Side-chain swaps in an antibody Fv against a Colwellia STAS domain protein

Target, a STAS domain protein from Colwellia (possibly one domain of it): MSKANIVLNHGTLTVSGQLSRHSVAHIKNSEYVNWFAHGAINVDLSDVSKVDTAGLAWLFYLLEQAAHHSCQLSFSNIPEKLTKLITLSGVDGLLPITCD

Starting Fv, with heavy (HC) and light (LC) chains each numbered sequentially: VH: QITLKESGPTLVKPTQTLTLTCTFSGFSLSTFRDGVSWIRQPPGKALEWLALILIGNIKFNNPSLKSRLTVTKDTSKNQVVLTMTNMDPVDTATYYCARMDFSDYFDYWGQGTLVTVSS VL: DIQMTQSPSSLSTSVGDRVTITCRASQGIIEYLAWYQQKPGKAPKLLIYEASTLQSGVASRFSGSGSGTDFTFTISSLQPEDVATYFCQQTEFLPLTFGQGTKLEIK

The predicted pose of the binder on its target:
């Protein structure tokens, strides 16, 4: 199973690989603070190959943490599997999604 | 220490709505690690997963029960509430709430509450 | 939905015997399988998660193995306190599903 790779570049946080409990469990607090210091971050999900309910929970955790750091967060390129989880979970429209 | 406890009525009449409350301590739904699930077990039968609630009001219901289930939370009280409409005698079961670690497996369970659906 | 088929449905053996229970998933679940013990009138207790990892505080006579669709649960030497029903559960797909259980008795 491949791990997720999470890279910040020019205000874009690129998530690739598997967005699951194993990929996000060990992210340190200092990394979140560093990411959110940008003030505005777009989370690009185009290279996510697998997502589970822990991965979805993590995206909502990011939203709460970004708000605590006064960082505006948006999400782009939502994979079909994640769209299905969002619909099944009843949180449609709660992630700030950008189309461009 | 992590604990969970189910509370609510033990006798419900057919067509009525069941409301059960899970009160828990030792964890919260403010992290992406912790979830609370409802599971039931009819007498002498297999466990059936009913619902899961996570951070940010992320909720999943068992599709076999369709729109009969509503799950909500009150994070200030460490409570999760299950509402199940149109109860029928086949819904007679022990109802458990349980902690779900990383939305994967149930490592802590309440003691369960038997709900009987009978006239 | 993923069907979990346990075998056997019941088992009666002697103290000290090796016990083997199998669980088959209707499609691949990698190693995302848990085993639970349930005594009459009690909630299930998690014994094993991720197919083979022993939960903290669980006796070492319990073990699990397998991946994909075929999984095995073993008690190396049956003790009197192990009389219970044992369930597998897959955790890869929603809805989460459980096996029907294996009732273990001492004879």

All structures and changes in binding described here were computed, and none was measured.

Trial 1. HC K59V + M100N + F102Y had a positive predicted effect and became the running best. HC Val59, in CDR-H2, kept the backbone-to-backbone hydrogen bond that lysine had made with target Ser89. In CDR-H3, HC Tyr102 lay against target Arg21 and Ala25 as phenylalanine had, and neither methionine nor asparagine at HC 100 held a steady contact. The unchanged contacts did not explain the gain, and this trial alone could not assign it to any one swap.

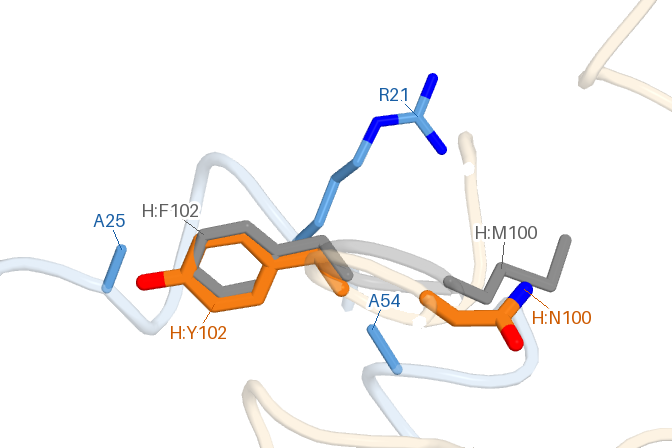
HC F102Y and M100N near target Arg21, Ala25 and Ala54, with old side chains in gray, new ones in orange and target residues in blue. Only one of the repeated predictions is pictured each time, with dashes for its possible hydrogen bonds; only those that persist from model to model count as bonds in the text.

Trial 2. HC I55P was strongly disfavored by the calculation. In the running best, HC Ile55 of CDR-H2 rested on a helical patch formed by target Ala57, Phe60, Tyr61 and Glu64. With proline, the Fv could not be placed reliably on the target. Proline offers less nonpolar reach and restricts the backbone, so it may have both uncovered the patch and distorted the loop.

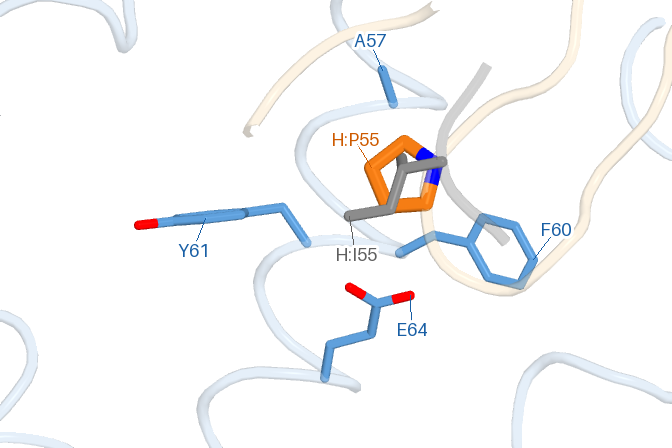
HC I55P with target Ala57, Phe60, Tyr61 and Glu64.

Trial 3. Predicted affinity decreased sharply with HC I55K + HC S103T + LC Y32E. Beforehand, HC Ile55 had covered the patch around target Phe60 and Tyr61, HC Ser103 had hydrogen-bonded to target Thr53, and LC Tyr32 of CDR-L1 had leaned on target Arg21 and His22. The variant gave no dependable model of the complex. Putting charges in place of two packing side chains was a plausible cause, although the three swaps could not be separated.

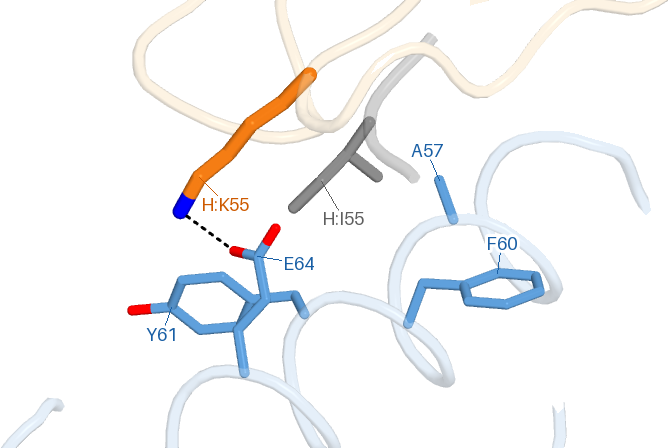
HC I55K beside target Ala57, Phe60, Tyr61 and Glu64.

Trial 4. HC T31L, in CDR-H1, was expected to hurt binding and was not kept. Threonine had only grazed target Tyr61, and the larger leucine did no more. Elsewhere, LC Leu94 gained a contact with target Thr53. These contacts did not account for the decline; leucine may simply have added nonpolar surface without burying it.

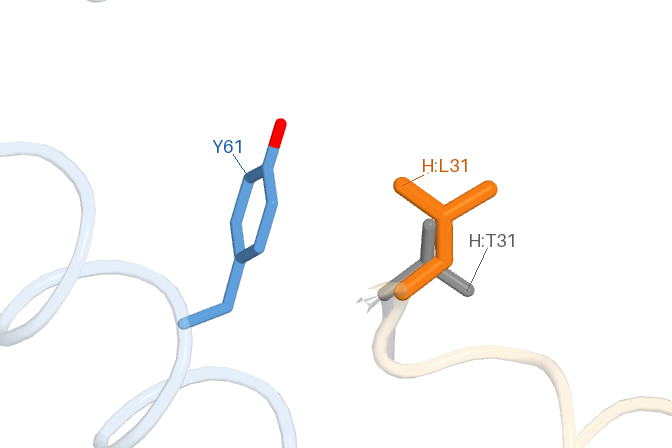
HC T31L next to target Tyr61.

Trial 5. HC L54N was predicted to be severely damaging. HC Leu54, in CDR-H2, had made only marginal contact with target Thr53 and Ala57, yet with asparagine the binding arrangement became uncertain. So little direct contact could hardly explain so large an effect. The leucine might instead have supported the loop that presents HC Ile55 and Ile58, a role for which a polar amide would be poorly suited.

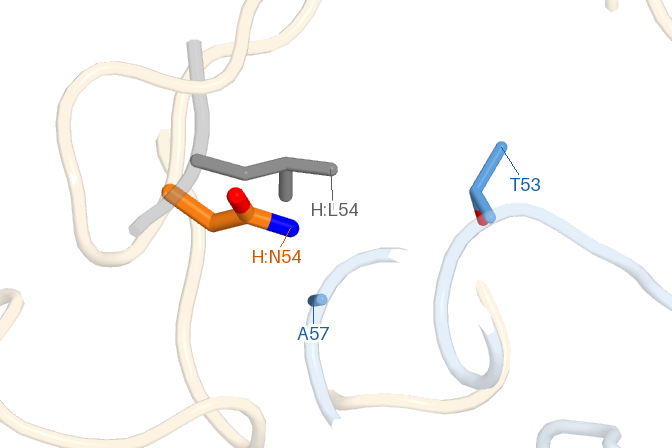
HC L54N with target Thr53 and Ala57.

Trial 6. The predicted effect of HC V59K, which restored the starting lysine, was negative. The main-chain hydrogen bond to target Ser89 survived, as it does not directly involve the side chain. Target Arg21 gained a hydrogen bond to the backbone of LC Thr91 and a salt bridge to LC Glu92, while losing its salt bridge to LC Glu50. This reversal isolated one swap from trial 1 and showed that valine was preferred in this background. Its branched side chain may have favored an extended backbone suited to pairing with target Ser89. HC Val59 stayed.

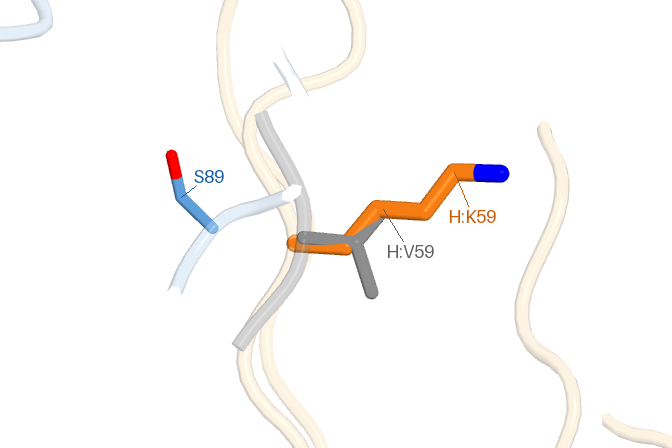
HC V59K beside target Ser89.

Trial 7. The calculation strongly disfavored HC G56L. This CDR-H2 glycine had sat just within reach of target Phe60, Glu64, Val91 and Leu94. Leucine pressed against target Phe60, and the Fv shifted. HC Leu52, Leu54 and Phe60 gained contacts with target Thr53, Ala57 and Leu56, respectively, but HC Ile55 lost target Phe60 and Glu64, and HC Ile58 lost target Leu56. Glycine probably let the loop approach closely enough to seat both isoleucines, and the new contacts did not appear to compensate.

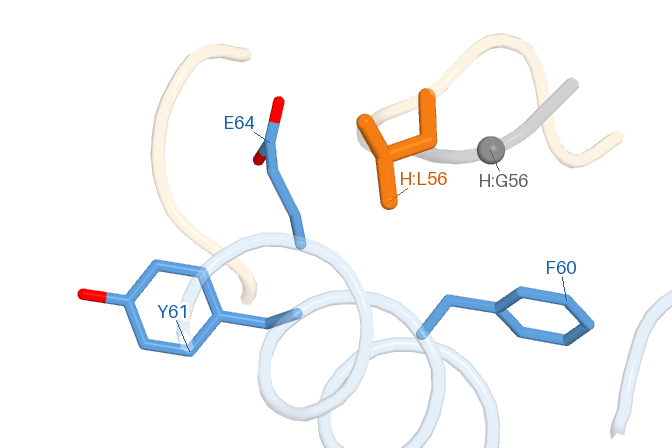
HC G56L with target Phe60, Tyr61 and Glu64.

Trial 8. HC T31V + HC I55W + LC E92D produced a large decrease in predicted affinity. HC Thr31 had brushed target Tyr61, HC Ile55 had occupied its helical patch, and LC Glu92 of CDR-L3 had formed a salt bridge with target Lys50. No trustworthy complex emerged, so the new contacts could not be read. Tryptophan might have been too bulky, or aspartate too short for the salt bridge, but this trial could not single out a cause.

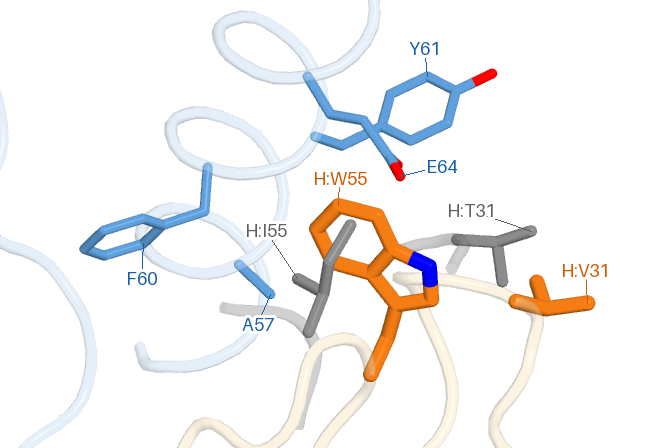
HC I55W and T31V near target Ala57, Phe60, Tyr61 and Glu64.

Trial 9. HC S103R was predicted to be advantageous and was carried into the running best. The CDR-H3 serine's hydrogen bond to target Thr53 gave way to an arginine lying against target Arg21. In CDR-H1, HC Thr31 settled onto target Tyr61, and HC Arg33 met target Ala25 and hydrogen-bonded to its backbone. Target Arg21 lost its packing with HC Asp104 and its salt bridge with LC Glu50. Arginines can stack despite their like charges, and such a contact, together with the closer fit of CDR-H1, may have outweighed the losses.

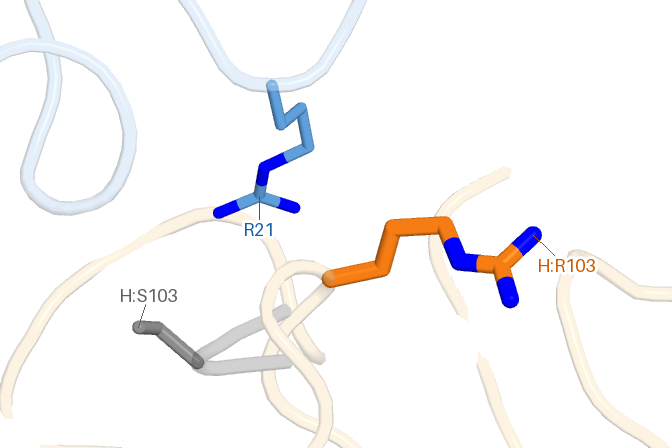
HC S103R beside target Arg21, with the old binder laid onto the new pose.

Trial 10. HC R103Y had a strongly negative predicted effect relative to the new running best. Tyrosine kept the contact with target Arg21 and also reached target His22, but HC Thr31 came away from target Tyr61 and HC Tyr102 from target Ala54. The rigid ring may have fitted locally at the expense of the surrounding interface, which the flexible arginine had left intact.

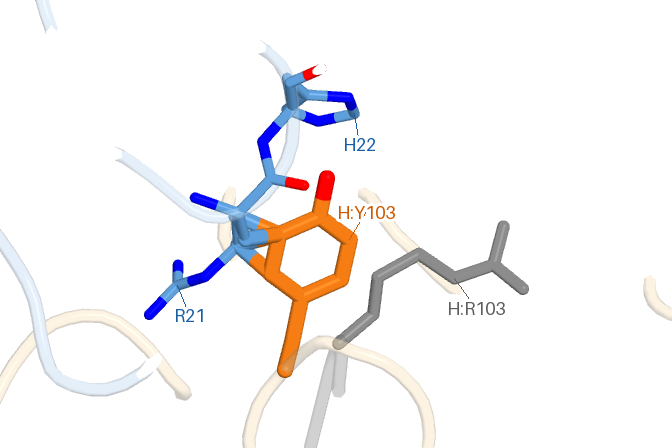
HC R103Y with target Arg21 and His22.

Trial 11. LC F93Y was predicted to be tolerated, with essentially no change. Neither phenylalanine nor tyrosine at this CDR-L3 position engaged the target consistently, so the added hydroxyl presumably had no partner there. The running best retained phenylalanine.

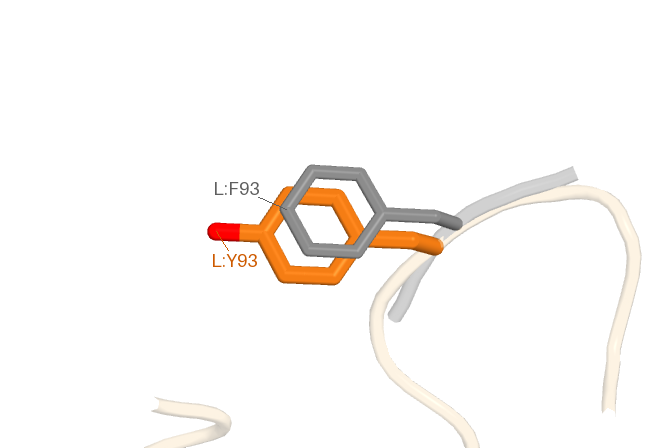
LC F93Y, with no target residue close enough to be drawn.

Trial 12. HC F32I was expected to hurt binding greatly. The ring of HC Phe32, in CDR-H1, had spanned target Val24 and Ala25 in a loop and target Ala57, Trp58 and Tyr61 in a helix. Isoleucine held most of these but no longer reached target Ala25. The contacts of HC Thr31 with target Tyr61 and of HC Tyr102 with target Ala54 also disappeared. Hydrophobicity alone seemed insufficient at this site, which probably needed the breadth of a flat aromatic ring.

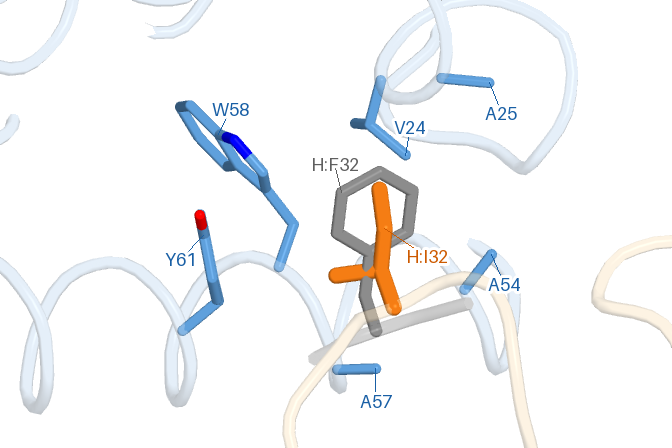
HC F32I among target Val24, Ala25, Ala54, Ala57, Trp58 and Tyr61.

Trial 13. HC I55W, now on its own, was predicted to be highly damaging. Where isoleucine had fitted against target Ala57, Phe60, Tyr61 and Glu64, tryptophan left the complex without a well-defined arrangement. This swap could therefore have sufficed for the loss in trial 8, though that did not clear the other two. Taken with the proline and lysine variants, it suggested a site suited to a medium-sized aliphatic side chain.

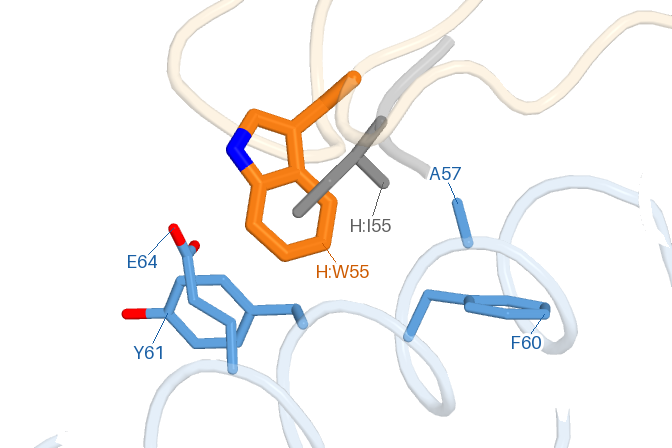
HC I55W with target Ala57, Phe60, Tyr61 and Glu64.

Trial 14. With HC G56L + LC E92W + LC L94Q, predicted affinity decreased steeply. In the running best, all three positions had touched the target only lightly: HC Gly56 around target Phe60, LC Glu92 at target Arg21 and Lys50, and LC Leu94 at target Thr53. The variant could not be positioned with any certainty. HC G56L had been strongly disfavored alone and was a likely contributor, while the effects of the LC swaps remained unknown.

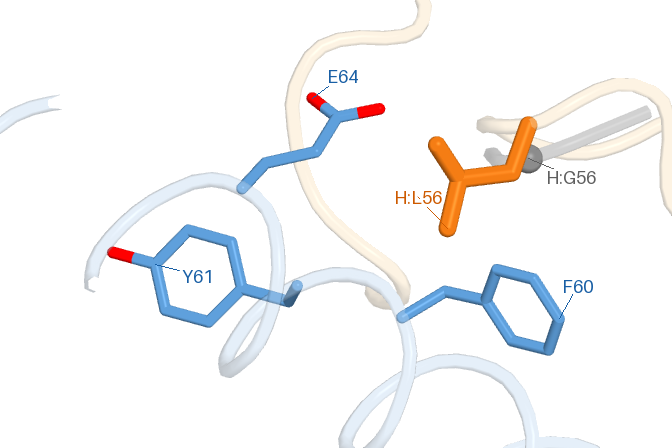
HC G56L near target Phe60, Tyr61 and Glu64, with the variant laid onto the earlier design's pose.

Trial 15. HC R103P was heavily disfavored by the calculation. Proline gave up the arginine's contact with target Arg21 and made no lasting one of its own. HC Thr31 lost target Tyr61, and HC Arg33 lost both its packing and its hydrogen bond with target Ala25. These were the CDR-H1 contacts that had arrived with HC Arg103, which supported the idea that this position influenced how the neighboring loop sat.

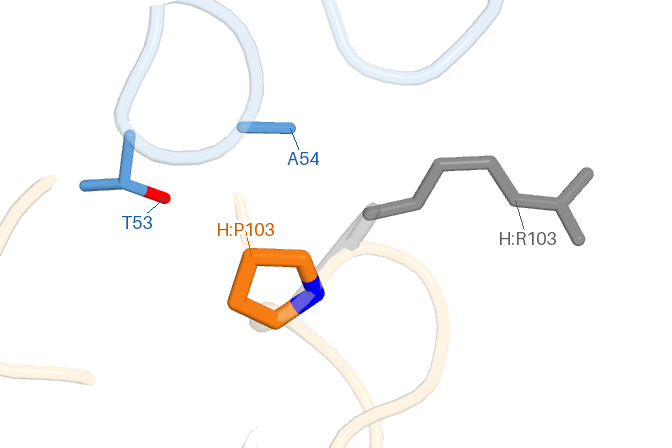
HC R103P near target Thr53 and Ala54, with the old binder laid onto the new pose.

Trial 16. Predicted affinity increased with HC D104N, which joined the running best. The CDR-H3 aspartate had formed a salt bridge with target Arg21, whereas the similarly sized, neutral asparagine hydrogen-bonded to target Thr53. Target Arg21 in turn gained packing from LC Tyr32 and a hydrogen bond from LC Thr91. Removing the charge may have freed that arginine to settle against the LC, while giving target Thr53 a replacement for the partner it had lost in trial 9.

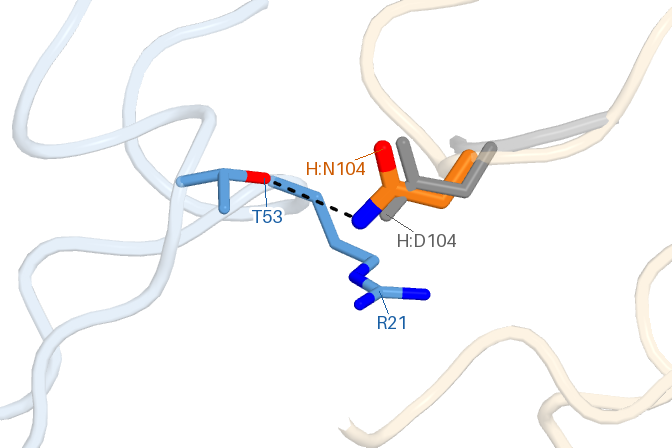
HC D104N with target Arg21 and Thr53.

The overall best design carried HC K59V + M100N + F102Y + S103R + D104N. The calculation strongly favored it over the start, and its interface was modelled with confidence.

Final sequence: VH: QITLKESGPTLVKPTQTLTLTCTFSGFSLSTFRDGVSWIRQPPGKALEWLALILIGNIVFNNPSLKSRLTVTKDTSKNQVVLTMTNMDPVDTATYYCARNDYRNYFDYWGQGTLVTVSS VL: DIQMTQSPSSLSTSVGDRVTITCRASQGIIEYLAWYQQKPGKAPKLLIYEASTLQSGVASRFSGSGSGTDFTFTISSLQPEDVATYFCQQTEFLPLTFGQGTKLEIK

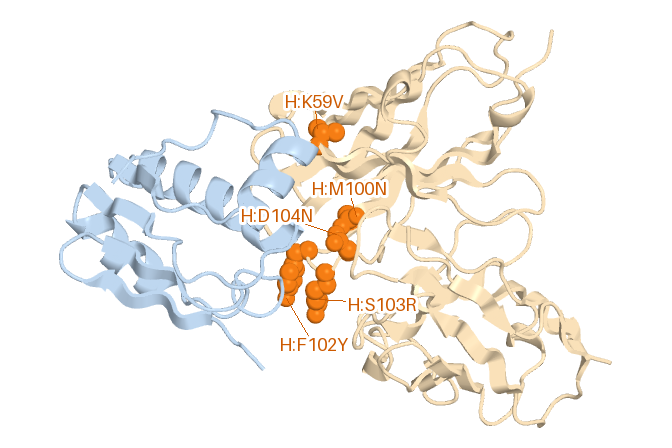
The whole final complex, with the target in pale blue, the binder in pale orange and the side chains that differ from the start as orange spheres.

The predictions favored a binder that covered the target's largely nonpolar helical face with closely fitting side chains. That meant an aromatic ring at HC 32, reaching from target Val24 and Ala25 to Trp58 and Tyr61, a medium-sized aliphatic residue at HC 55, leucine at HC 54 and glycine at HC 56. Valine was preferred to lysine at HC 59, where the backbone paired with target Ser89. HC Ile58 and Phe60 extended the modelled packing to target Leu56, Leu85, Leu88 and Val91, although neither was varied.

At the polar part of the site, the predictions favored arginine at HC 103 against target Arg21 and a neutral amide at HC 104 bonded to target Thr53. In the final model, LC Tyr32, Glu50, Thr91 and Glu92 supplied hydrogen bonds and salt bridges around target Arg21, His22 and Lys50. The separate value of HC Asn100 and Tyr102 was not established.

The calculations argued against proline or tryptophan at HC 55, added bulk at HC 56, asparagine at HC 54, isoleucine in place of the ring at HC 32, leucine at HC 31, and tyrosine or proline at HC 103. Charges at HC 55 and LC 32 were disfavored too, but were tested only in combination. On this target, a new local contact tended to be disfavored when it came with looser packing of CDR-H1 or CDR-H2 on the helical face.